# Side-chain swaps in a nanobody against CD209 antigen-like protein E

The target is CD209 antigen-like protein E from Haliotis rufescens.

Target sequence: MPKGYHRMQVGQIVTYIKKHPKDRGWHDALRACQSEGASLVKMDSSKKQKLVDRKFPHFGRVYMWIGLNDVFQNDTFYWTDGERLTNIEAWIPGEPSLVAGGMDEDCVESRHGHKYMNDIPCHLLRSYLCEIDPLK

Starting nanobody, numbered sequentially along the chain: QVQLQESGGGLVQAGGSLRLSCAASAALDDFFLIGWYRQAPGKERAAAAAAFGRRRTAAADSVKGRFTISRDNAKNTVYLQMNSLKPEDTAVYYCAAYSLADLDESYWGQGTQVTVSS

This is the structural model for those sequences.
């Protein structure tokens, strides 16, 4: 396991998550994660979201990059591992605030609690979490 | 400058199969995403199928279950296996890749024609 990764159990699934100390643009953040065999965090359930918030409390009101993009299919979002975003309700009670339409190749950030997602220019500096899925 | 070269297009009867190839001039691991887009006559270019690095593949709903993408890293080549072809699959198929370093940087092939007859 690379240095600084914390084990986290989400139901029956185990994952490993690390907060990097330096804010980066989205592409640089993804490359930094990939250099350790990781990717940008995949916030695909409300249970995982709560566990991450508890483990990394300094992400309170901080915007962070997540591994969600619409590069393959305009206005259809995919995680960096290619899984389609299909169950938004597993995120947050109520509707997510995804900004769609005409924002091709913009990157996705999340706010603490993942109640709010926004597509913004990829070069902006944000904090980020890297995630290793041991089954991959 | 990355170059992408498609091959394998042609004429096929409905229900038939074709395999498209896309040879890249760079290592496949240099791409965030590499895959296939298609443009039917009079329509906008649309996603067909893609590989997200070495992890998952994705396909548009219209071809899911019929089109399968695979990669050969040693040959810097991705393949699109198209089965159960329908006349509505008739299009020019483009290989495209998005740079890992900048998702706004993309590379496109010249396209290969696939024609599916009734």
């Amino acid at each position: 396991m690379p240095k600084g990764y914390h084990r986290m159990q989400v139901g029956q699934i185990v994952t490993y998550i690390k907060k990097h100390p330096k804010d980066r643009g989205w592409h640089d953040a993804l490359r930094a994660c990939q250099s350790e065999g990781a990717s940008l965090v995949k916030m695909d359930s409300s249970k995982k979201q709560k566990l991450v918030d508890r483990k990394f409390p300094h992400f309170g009101r901080v915007y962070m990059w997540i591994g969600l993009n619409d590069v393959f299919q305009n206005d259809t979002f995919y995680w960096t591992d290619g899984e389609r975003l299909t169950n938004i309700e597993a995120w947050i009670p109520g509707e997510p605030s995804l900004v769609a339409g005409g924002m091709d190749e913009d990157c996705v950030e999340s706010r603490h609690g993942h109640k709010y997602m926004n597509d913004i220019p990829c070069h902006l500096l944000r904090s980020y979490l890297c995630e290793i899925d041991p089954l991959k | 400058q990355v170059q992408l070269q498609e091959s394998g297009g042609g004429l096929v009867q409905a229900g038939g199969s074709l395999r498209l190839s896309c040879a890249a001039s760079a290592a496949l691991d240099d791409f965030f995403l590499i895959g296939w887009y298609r443009q039917a006559p009079g329509k906008e270019r649309a996603a067909a199928a893609a590989a997200f690095g070495r992890r998952r593949t994705a396909a548009a709903d219209s071809v899911k279950g019929r089109f399968t993408i695979s990669r050969d890293n040693a040959k810097n080549t991705v393949y699109l296996q198209m089965n159960s072809l329908k006349p509505e699959d008739t299009a020019v198929y483009y290989c495209a890749a998005y740079s890992l370093a900048d998702l706004d940087e993309s590379y496109w092939g010249q396209g290969t024609q696939v024609t599916v007859s009734s």

All structures and binding effects here are computed, not measured.

## 1. Binder positions 28, 33 and 103

The predicted effect of p.Leu28Ile + p.Leu33Ala + p.Leu103Ala is that binding gets much weaker than in the parent sequence, the best design so far. In the parent's CDR1, Leu28 has no lasting contact and Leu33 rests on target Phe72. Leu103, in CDR3, lies against target Trp26, His27 and Val71. The variant has no reliable pose, perhaps because the alanines remove hydrophobic surface from both loops. The parent stays.

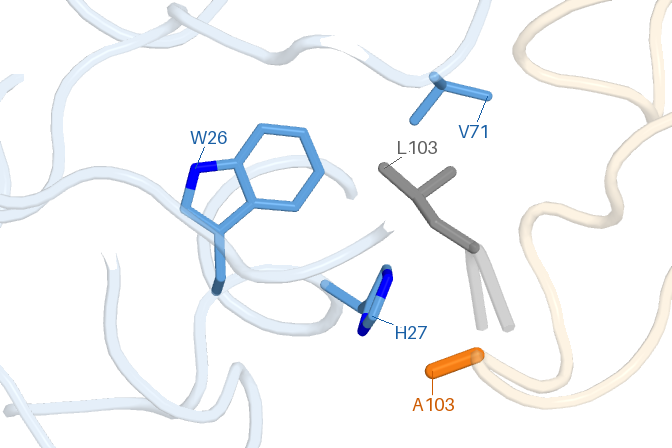
The p.Leu103Ala swap on the parent's pose beside target Trp26, His27 and Val71, with the old side chain gray, the new one orange and target residues blue. Dashes in these pictures mark polar contacts in a single prediction; a bond that most other predictions lack is treated as absent in the text.

## 2. Binder positions 33, 103 and 104

Should the binder carry p.Leu33Ala + p.Leu103Gly + p.Asp104Gly, its predicted affinity falls steeply. The same leucines are trimmed, while Asp104 has no regular target partner to lose. No dependable complex emerges. Adjacent glycines may also loosen CDR3, but the swaps cannot be judged separately, and none is kept.

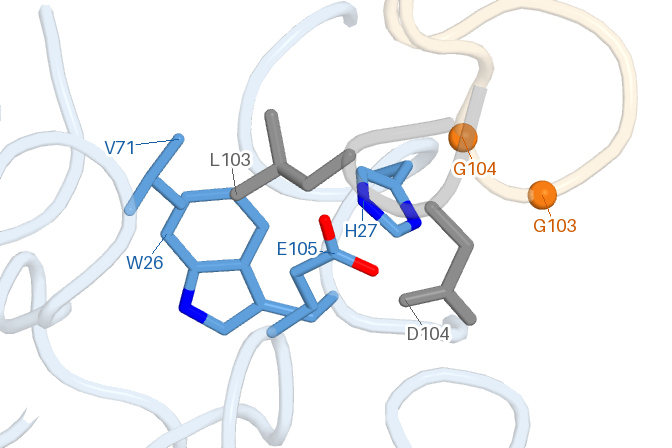
The p.Leu103Gly + p.Asp104Gly swaps on the parent's pose, near target Trp26, His27, Val71 and Glu105.

## 3. Binder position 103

The p.Leu103Ile variant is predicted to be a weaker binder than the parent sequence. Isoleucine matches leucine in size but branches closer to the backbone, which may suit the surface of target Trp26, His27 and Val71 less well. With the pose uncertain, this is only an inference. Leu103 remains for now.

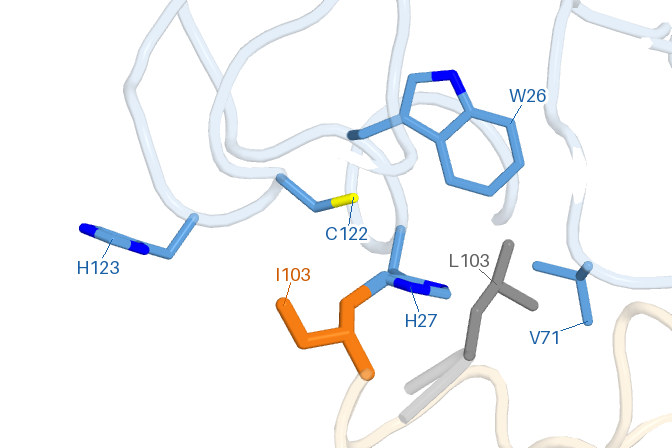
The p.Leu103Ile swap beside target Trp26, His27 and Val71.

## 4. Binder positions 32, 55 and 103

The modelled interaction made by the p.Phe32Trp + p.Arg55Tyr + p.Leu103Arg variant gains strength over the parent sequence. In CDR1, Trp32 keeps the phenylalanine's contacts with target Asn69, Val71 and Thr80, and its larger ring also reaches the helix bearing Trp26 and Leu30. In CDR2, Tyr55 only grazes target Asp81, where the arginine packed. Arg103 gives up the leucine's contacts, so those are evidently dispensable here.

Elsewhere, binder Phe52 picks up target Thr80, and binder Leu100 meets target Leu30 and Arg31. The tryptophan's reach is a plausible cause of the gain, though it is not tested alone. This variant becomes the parent sequence.

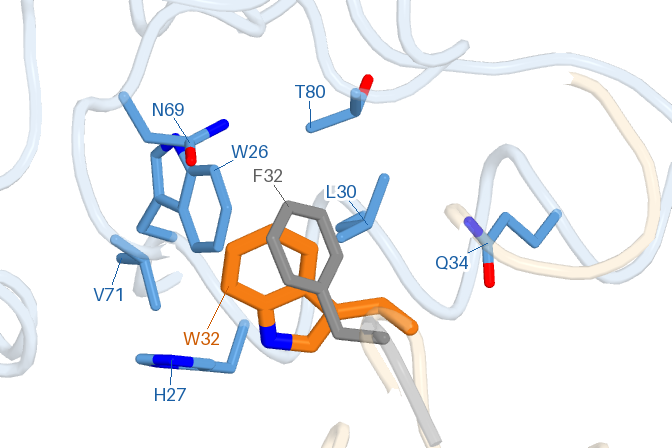
The p.Phe32Trp swap among target Trp26, Leu30, Asn69, Val71 and Thr80.

## 5. Binder position 50

The expected effect of p.Ala50Val is that binding gets far weaker. Ala50, in CDR2, sits directly against target Phe72, and with valine the binder cannot be placed with confidence. A tight fit around that ring probably leaves no room for a branched side chain. The alanine stays.

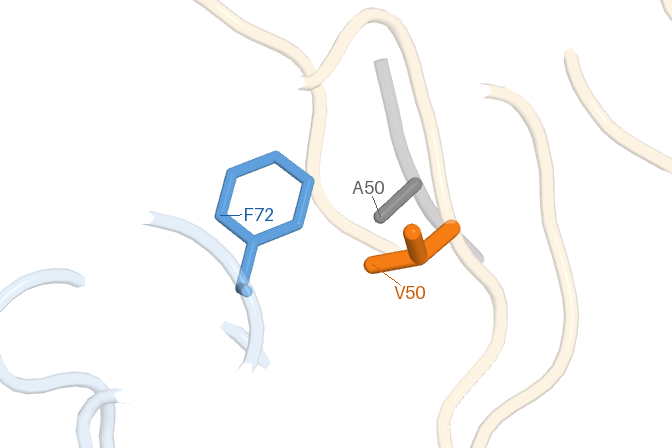
The p.Ala50Val swap next to target Phe72.

## 6. Binder positions 33, 50 and 58

With p.Leu33Glu + p.Ala50Gly + p.Ala58Ser, the binder's computed affinity drops sharply. All three parent residues touch target Phe72, with Leu33 also on target Val71 and Ala58 on target Tyr78. The variant finds no convincing pose. Adding a charge and a hydroxyl while removing a methyl probably spoils the nonpolar lining around the ring. The parent is unchanged.

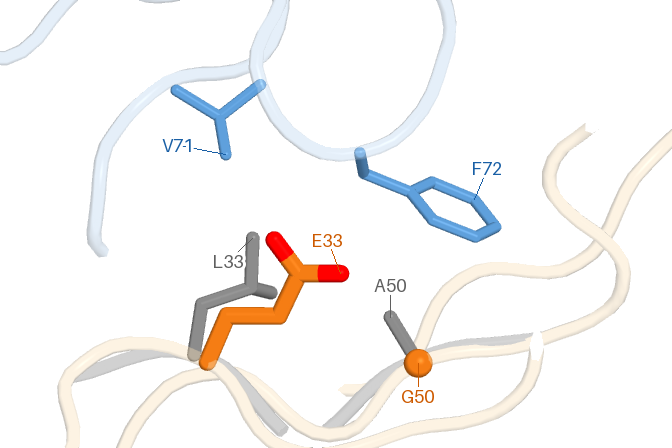
The p.Leu33Glu + p.Ala50Gly swaps on the parent's pose, beside target Val71 and Phe72.

## 7. Binder position 33

The p.Leu33Thr variant is modelled as a stronger binder than the parent sequence. The smaller threonine lets go of target Val71 and Phe72, and the pose shifts. Binder Trp32 leaves target Trp26, Leu30 and Asn69. In exchange, binder Phe31 settles on target Gln34 and Gly37, and binder Leu100 reaches target Trp26.

Since Thr33 itself has no steady partner, the benefit presumably comes from this rearrangement. A single swap can change which residues form the interface. Thr33 is carried forward.

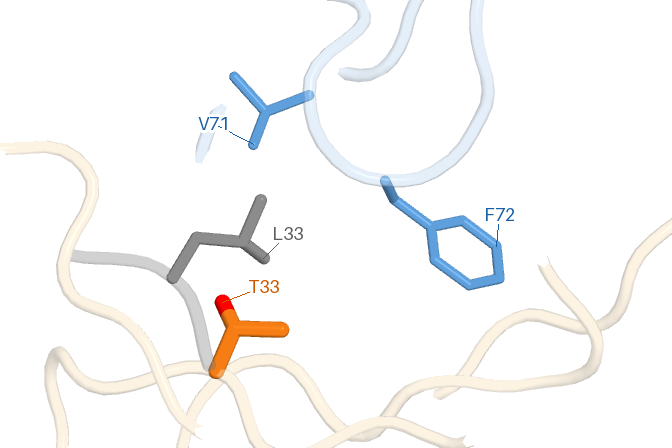
The p.Leu33Thr swap near target Val71 and Phe72.

## 8. Binder positions 31, 52 and 100

The predicted interaction of the p.Phe31Arg + p.Phe52Ile + p.Leu100Ala variant loses a great deal of strength against the parent sequence. In the parent, Phe31 covers target Gln34 and Gly37, and Phe52 covers target Phe72, Asp81 and Gly82. Leu100 now nestles among target Trp26, Asn69, Val71 and Thr80. Losing hydrophobic bulk at all these sites may explain why no trustworthy pose remains. The swaps are dropped.

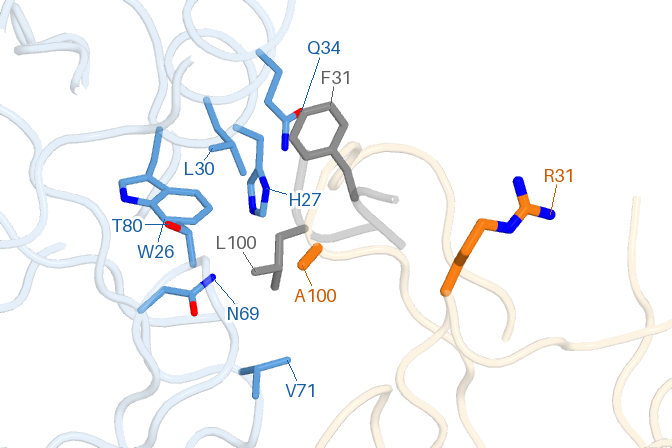
The p.Leu100Ala + p.Phe31Arg swaps with target Trp26, Gln34, Asn69, Val71 and Thr80.

## 9. Binder positions 98, 101 and 103

The computed effect of p.Tyr98Gln + p.Ala101Arg + p.Arg103Tyr is that binding gets much weaker. In the parent's CDR3, Tyr98 leans on target Val71 and Arg103 on target His27. Ala101 touches target Leu30 and Arg31, hydrogen-bonding to the latter through its backbone. The variant's placement is unresolved. Losing the ring at 98 could contribute, as could bringing a positive charge beside target Arg31. The parent stays.

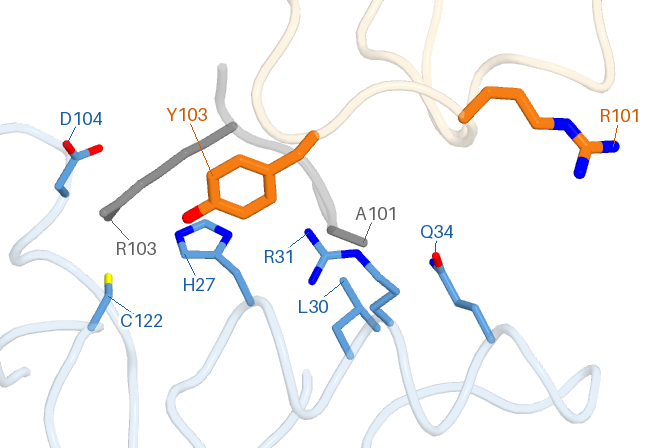
The p.Arg103Tyr + p.Ala101Arg swaps on the parent's pose, near target His27, Leu30 and Arg31.

## 10. Binder positions 55, 56 and 100

Should the binder carry p.Tyr55Phe + p.Arg56Lys + p.Leu100Tyr, its affinity is expected to fall a long way. Phe55 keeps the contact with target Lys136 and adds Asp81. Lys56 retains the arginine's salt bridge to target Glu83, but trades the one to Asp81 for a backbone hydrogen bond. Tyr100 preserves the leucine's contacts and adds a hydrogen bond to target Asn69. These modest differences do not explain so large a loss. None of the swaps is kept.

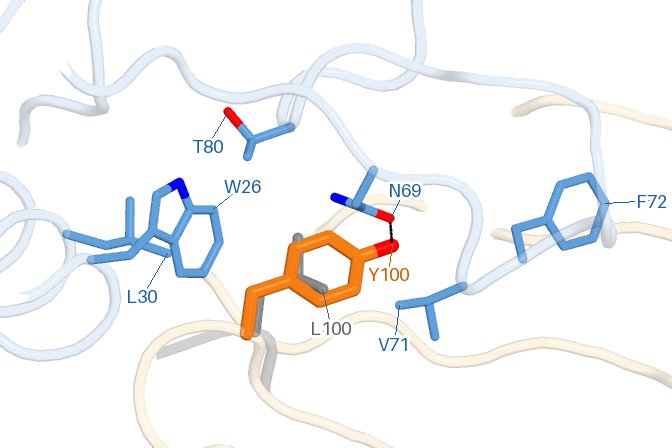
The p.Leu100Tyr swap among target Trp26, Asn69, Val71 and Thr80.

## 11. Binder positions 32, 55 and 103

The p.Trp32Phe + p.Tyr55Arg + p.Arg103Pro variant is little different from the parent sequence in predicted binding. In this pose, neither ring at binder position 32 holds a steady contact. Arg55 lies on target Lys136 and Pro103 on target His27, as their predecessors do, while binder Phe31 slips off target Gly37. These positions appear tolerant in this arrangement. The parent is retained.

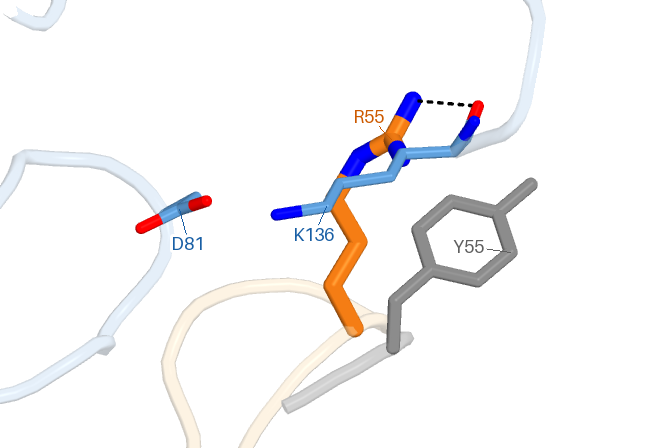
The p.Tyr55Arg swap near target Asp81 and Lys136.

## 12. Binder positions 98, 102 and 103

The modelled interaction made by the p.Tyr98Lys + p.Asp102Gln + p.Arg103Lys variant loses strength against the parent sequence. Lys98 still touches target Val71, and Gln102 brushes target His27 as well as Arg31. Lys103 stays on target His27 and forms a salt bridge with target Asp104. Binder Phe31 exchanges target Gly37 for Leu30, and binder Leu100 loses target Asn69.

A lysine may cover the nonpolar valine less well than a ring does, and removing Asp102 takes a negative charge away from target Arg31. Whatever the cause, the new salt bridge does not compensate, and the parent stays.

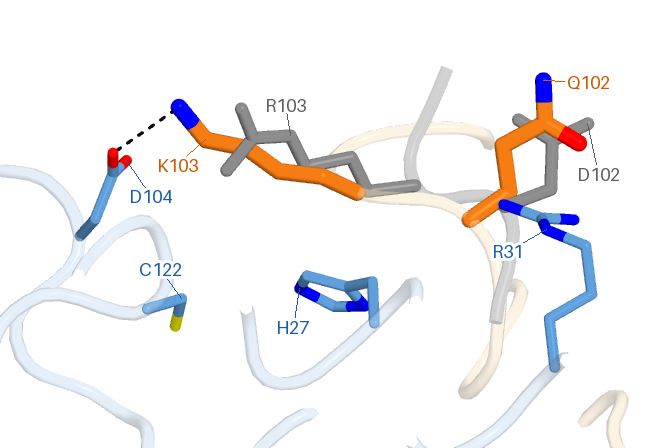
The p.Arg103Lys + p.Asp102Gln swaps near target His27, Arg31 and Asp104.

## 13. Binder positions 31, 101 and 102

The predicted effect of p.Phe31Leu + p.Ala101Asp + p.Asp102Asn is that binding gets far weaker. The swaps remove the ring lying on target Gln34 and Gly37 and move a negative charge from 102, which skims target Arg31, to 101. Aspartate might seem a good partner for that arginine, but it would also sit against nonpolar target Leu30. No reliable pose is available to settle the cause, and the variant is set aside.

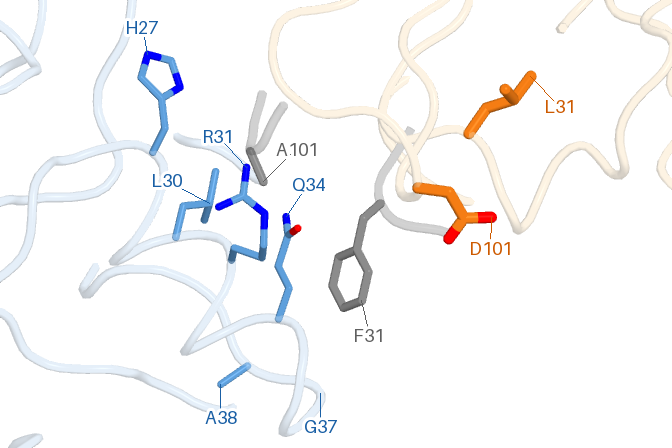
The p.Ala101Asp + p.Phe31Leu swaps on the parent's pose, near target Leu30, Arg31, Gln34 and Gly37.

## 14. Binder positions 33, 55 and 56

With p.Thr33Leu + p.Tyr55Lys + p.Arg56Gly, the binder's predicted affinity rises. Leu33 returns to target Val71 and Phe72, and the pose shifts again. Binder Trp32 regains target Trp26, Leu30 and Asn69, while binder Phe31 leaves target Gln34 and Gly37, and binder Leu100 leaves target Trp26.

Lys55 only skims target Lys136. Gly56 gives up the arginine's salt bridges to target Asp81 and Glu83, but also removes a positive charge close to target Lys42 and Lys136. Because threonine earlier outperformed leucine at 33, the gain probably depends on the CDR2 swaps, perhaps through relieved repulsion. This variant becomes the parent sequence.

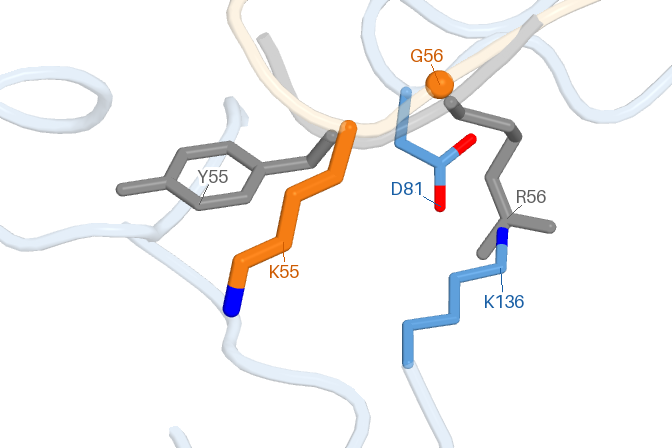
The p.Arg56Gly + p.Tyr55Lys swaps, with the binders superimposed, near target Asp81 and Lys136.

## 15. Binder position 101

The p.Ala101Asn variant is computed to bind about as well as the parent sequence. Alanine hardly reaches target Arg31 in this pose, whereas asparagine hydrogen-bonds to it. An exposed hydrogen bond often just replaces one made with water, which may be why little changes. The swap is not adopted here.

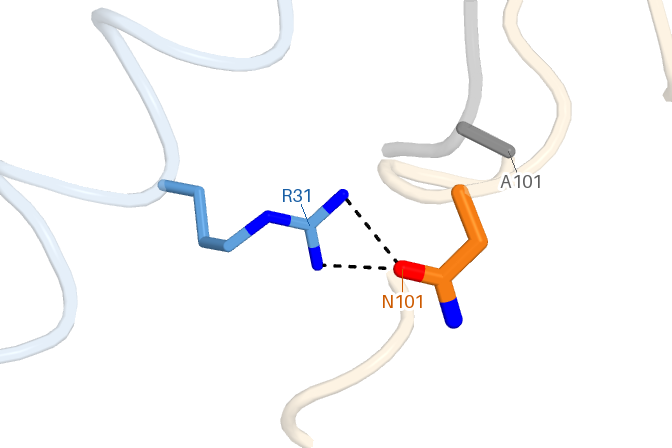
The p.Ala101Asn swap beside target Arg31.

## 16. Binder positions 57, 98 and 101

The predicted interaction of the p.Thr57Ser + p.Tyr98Trp + p.Ala101Asn variant gains strength over the parent sequence. In CDR2, Ser57 grazes target Asp81 and Gly82 just as threonine does. Trp98 takes over the contact with target Val71, and Asn101 again hydrogen-bonds to target Arg31. Since Asn101 alone changes little, the gain seems to need at least one of the other swaps, possibly the broader ring over the valine. All three are kept.

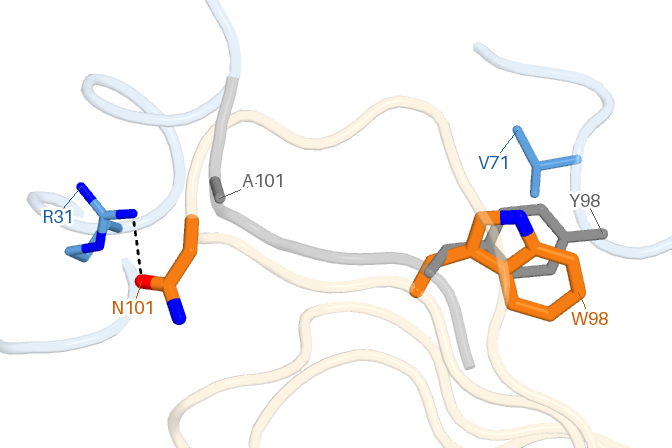
The p.Tyr98Trp + p.Ala101Asn swaps with target Val71 and Arg31.

## The best design and what the target favors

The design from trial 16 is the best overall, with a confidently modelled interface and much stronger predicted binding than the start. It carries p.Phe32Trp + p.Arg55Lys + p.Arg56Gly + p.Thr57Ser + p.Tyr98Trp + p.Ala101Asn + p.Leu103Arg.

Final sequence: QVQLQESGGGLVQAGGSLRLSCAASAALDDFWLIGWYRQAPGKERAAAAAAFGRKGSAAADSVKGRFTISRDNAKNTVYLQMNSLKPEDTAVYYCAAWSLNDRDESYWGQGTQVTVSS

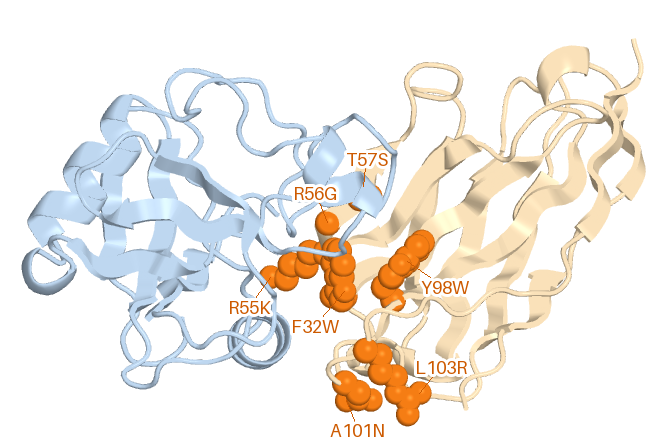
The whole final complex, with the target pale blue, the binder pale orange and side chains that differ from the start as orange spheres.

The predictions favor a close, largely nonpolar fit around target Phe72. Binder Ala47, Ala50 and Ala58 provide small side chains there, while Leu33, Tyr37 and Phe52 provide larger ones, and Tyr37 also hydrogen-bonds to that residue's backbone. Position 33 accepts threonine too, with a shifted pose.

Around target Val71, the predictions favor aromatic bulk at binder positions 32 and 98, with Trp32 extending to target Trp26 and Leu30. Binder Leu100 packs on target Leu30 and Arg31, and neutral, polar Asn101 bonds to that arginine. Binder Asp61 pairs with target Arg84, although its own role is untested, and the salt bridges from binder position 56 appear expendable.

The clearest thing to avoid is extra bulk at binder position 50. Isoleucine at 103 also fares poorly, as do combinations that strip hydrophobic side chains, replace the ring at 98 with a polar chain, or put a charge at 101. An added hydrogen bond or salt bridge is no guarantee of stronger predicted binding.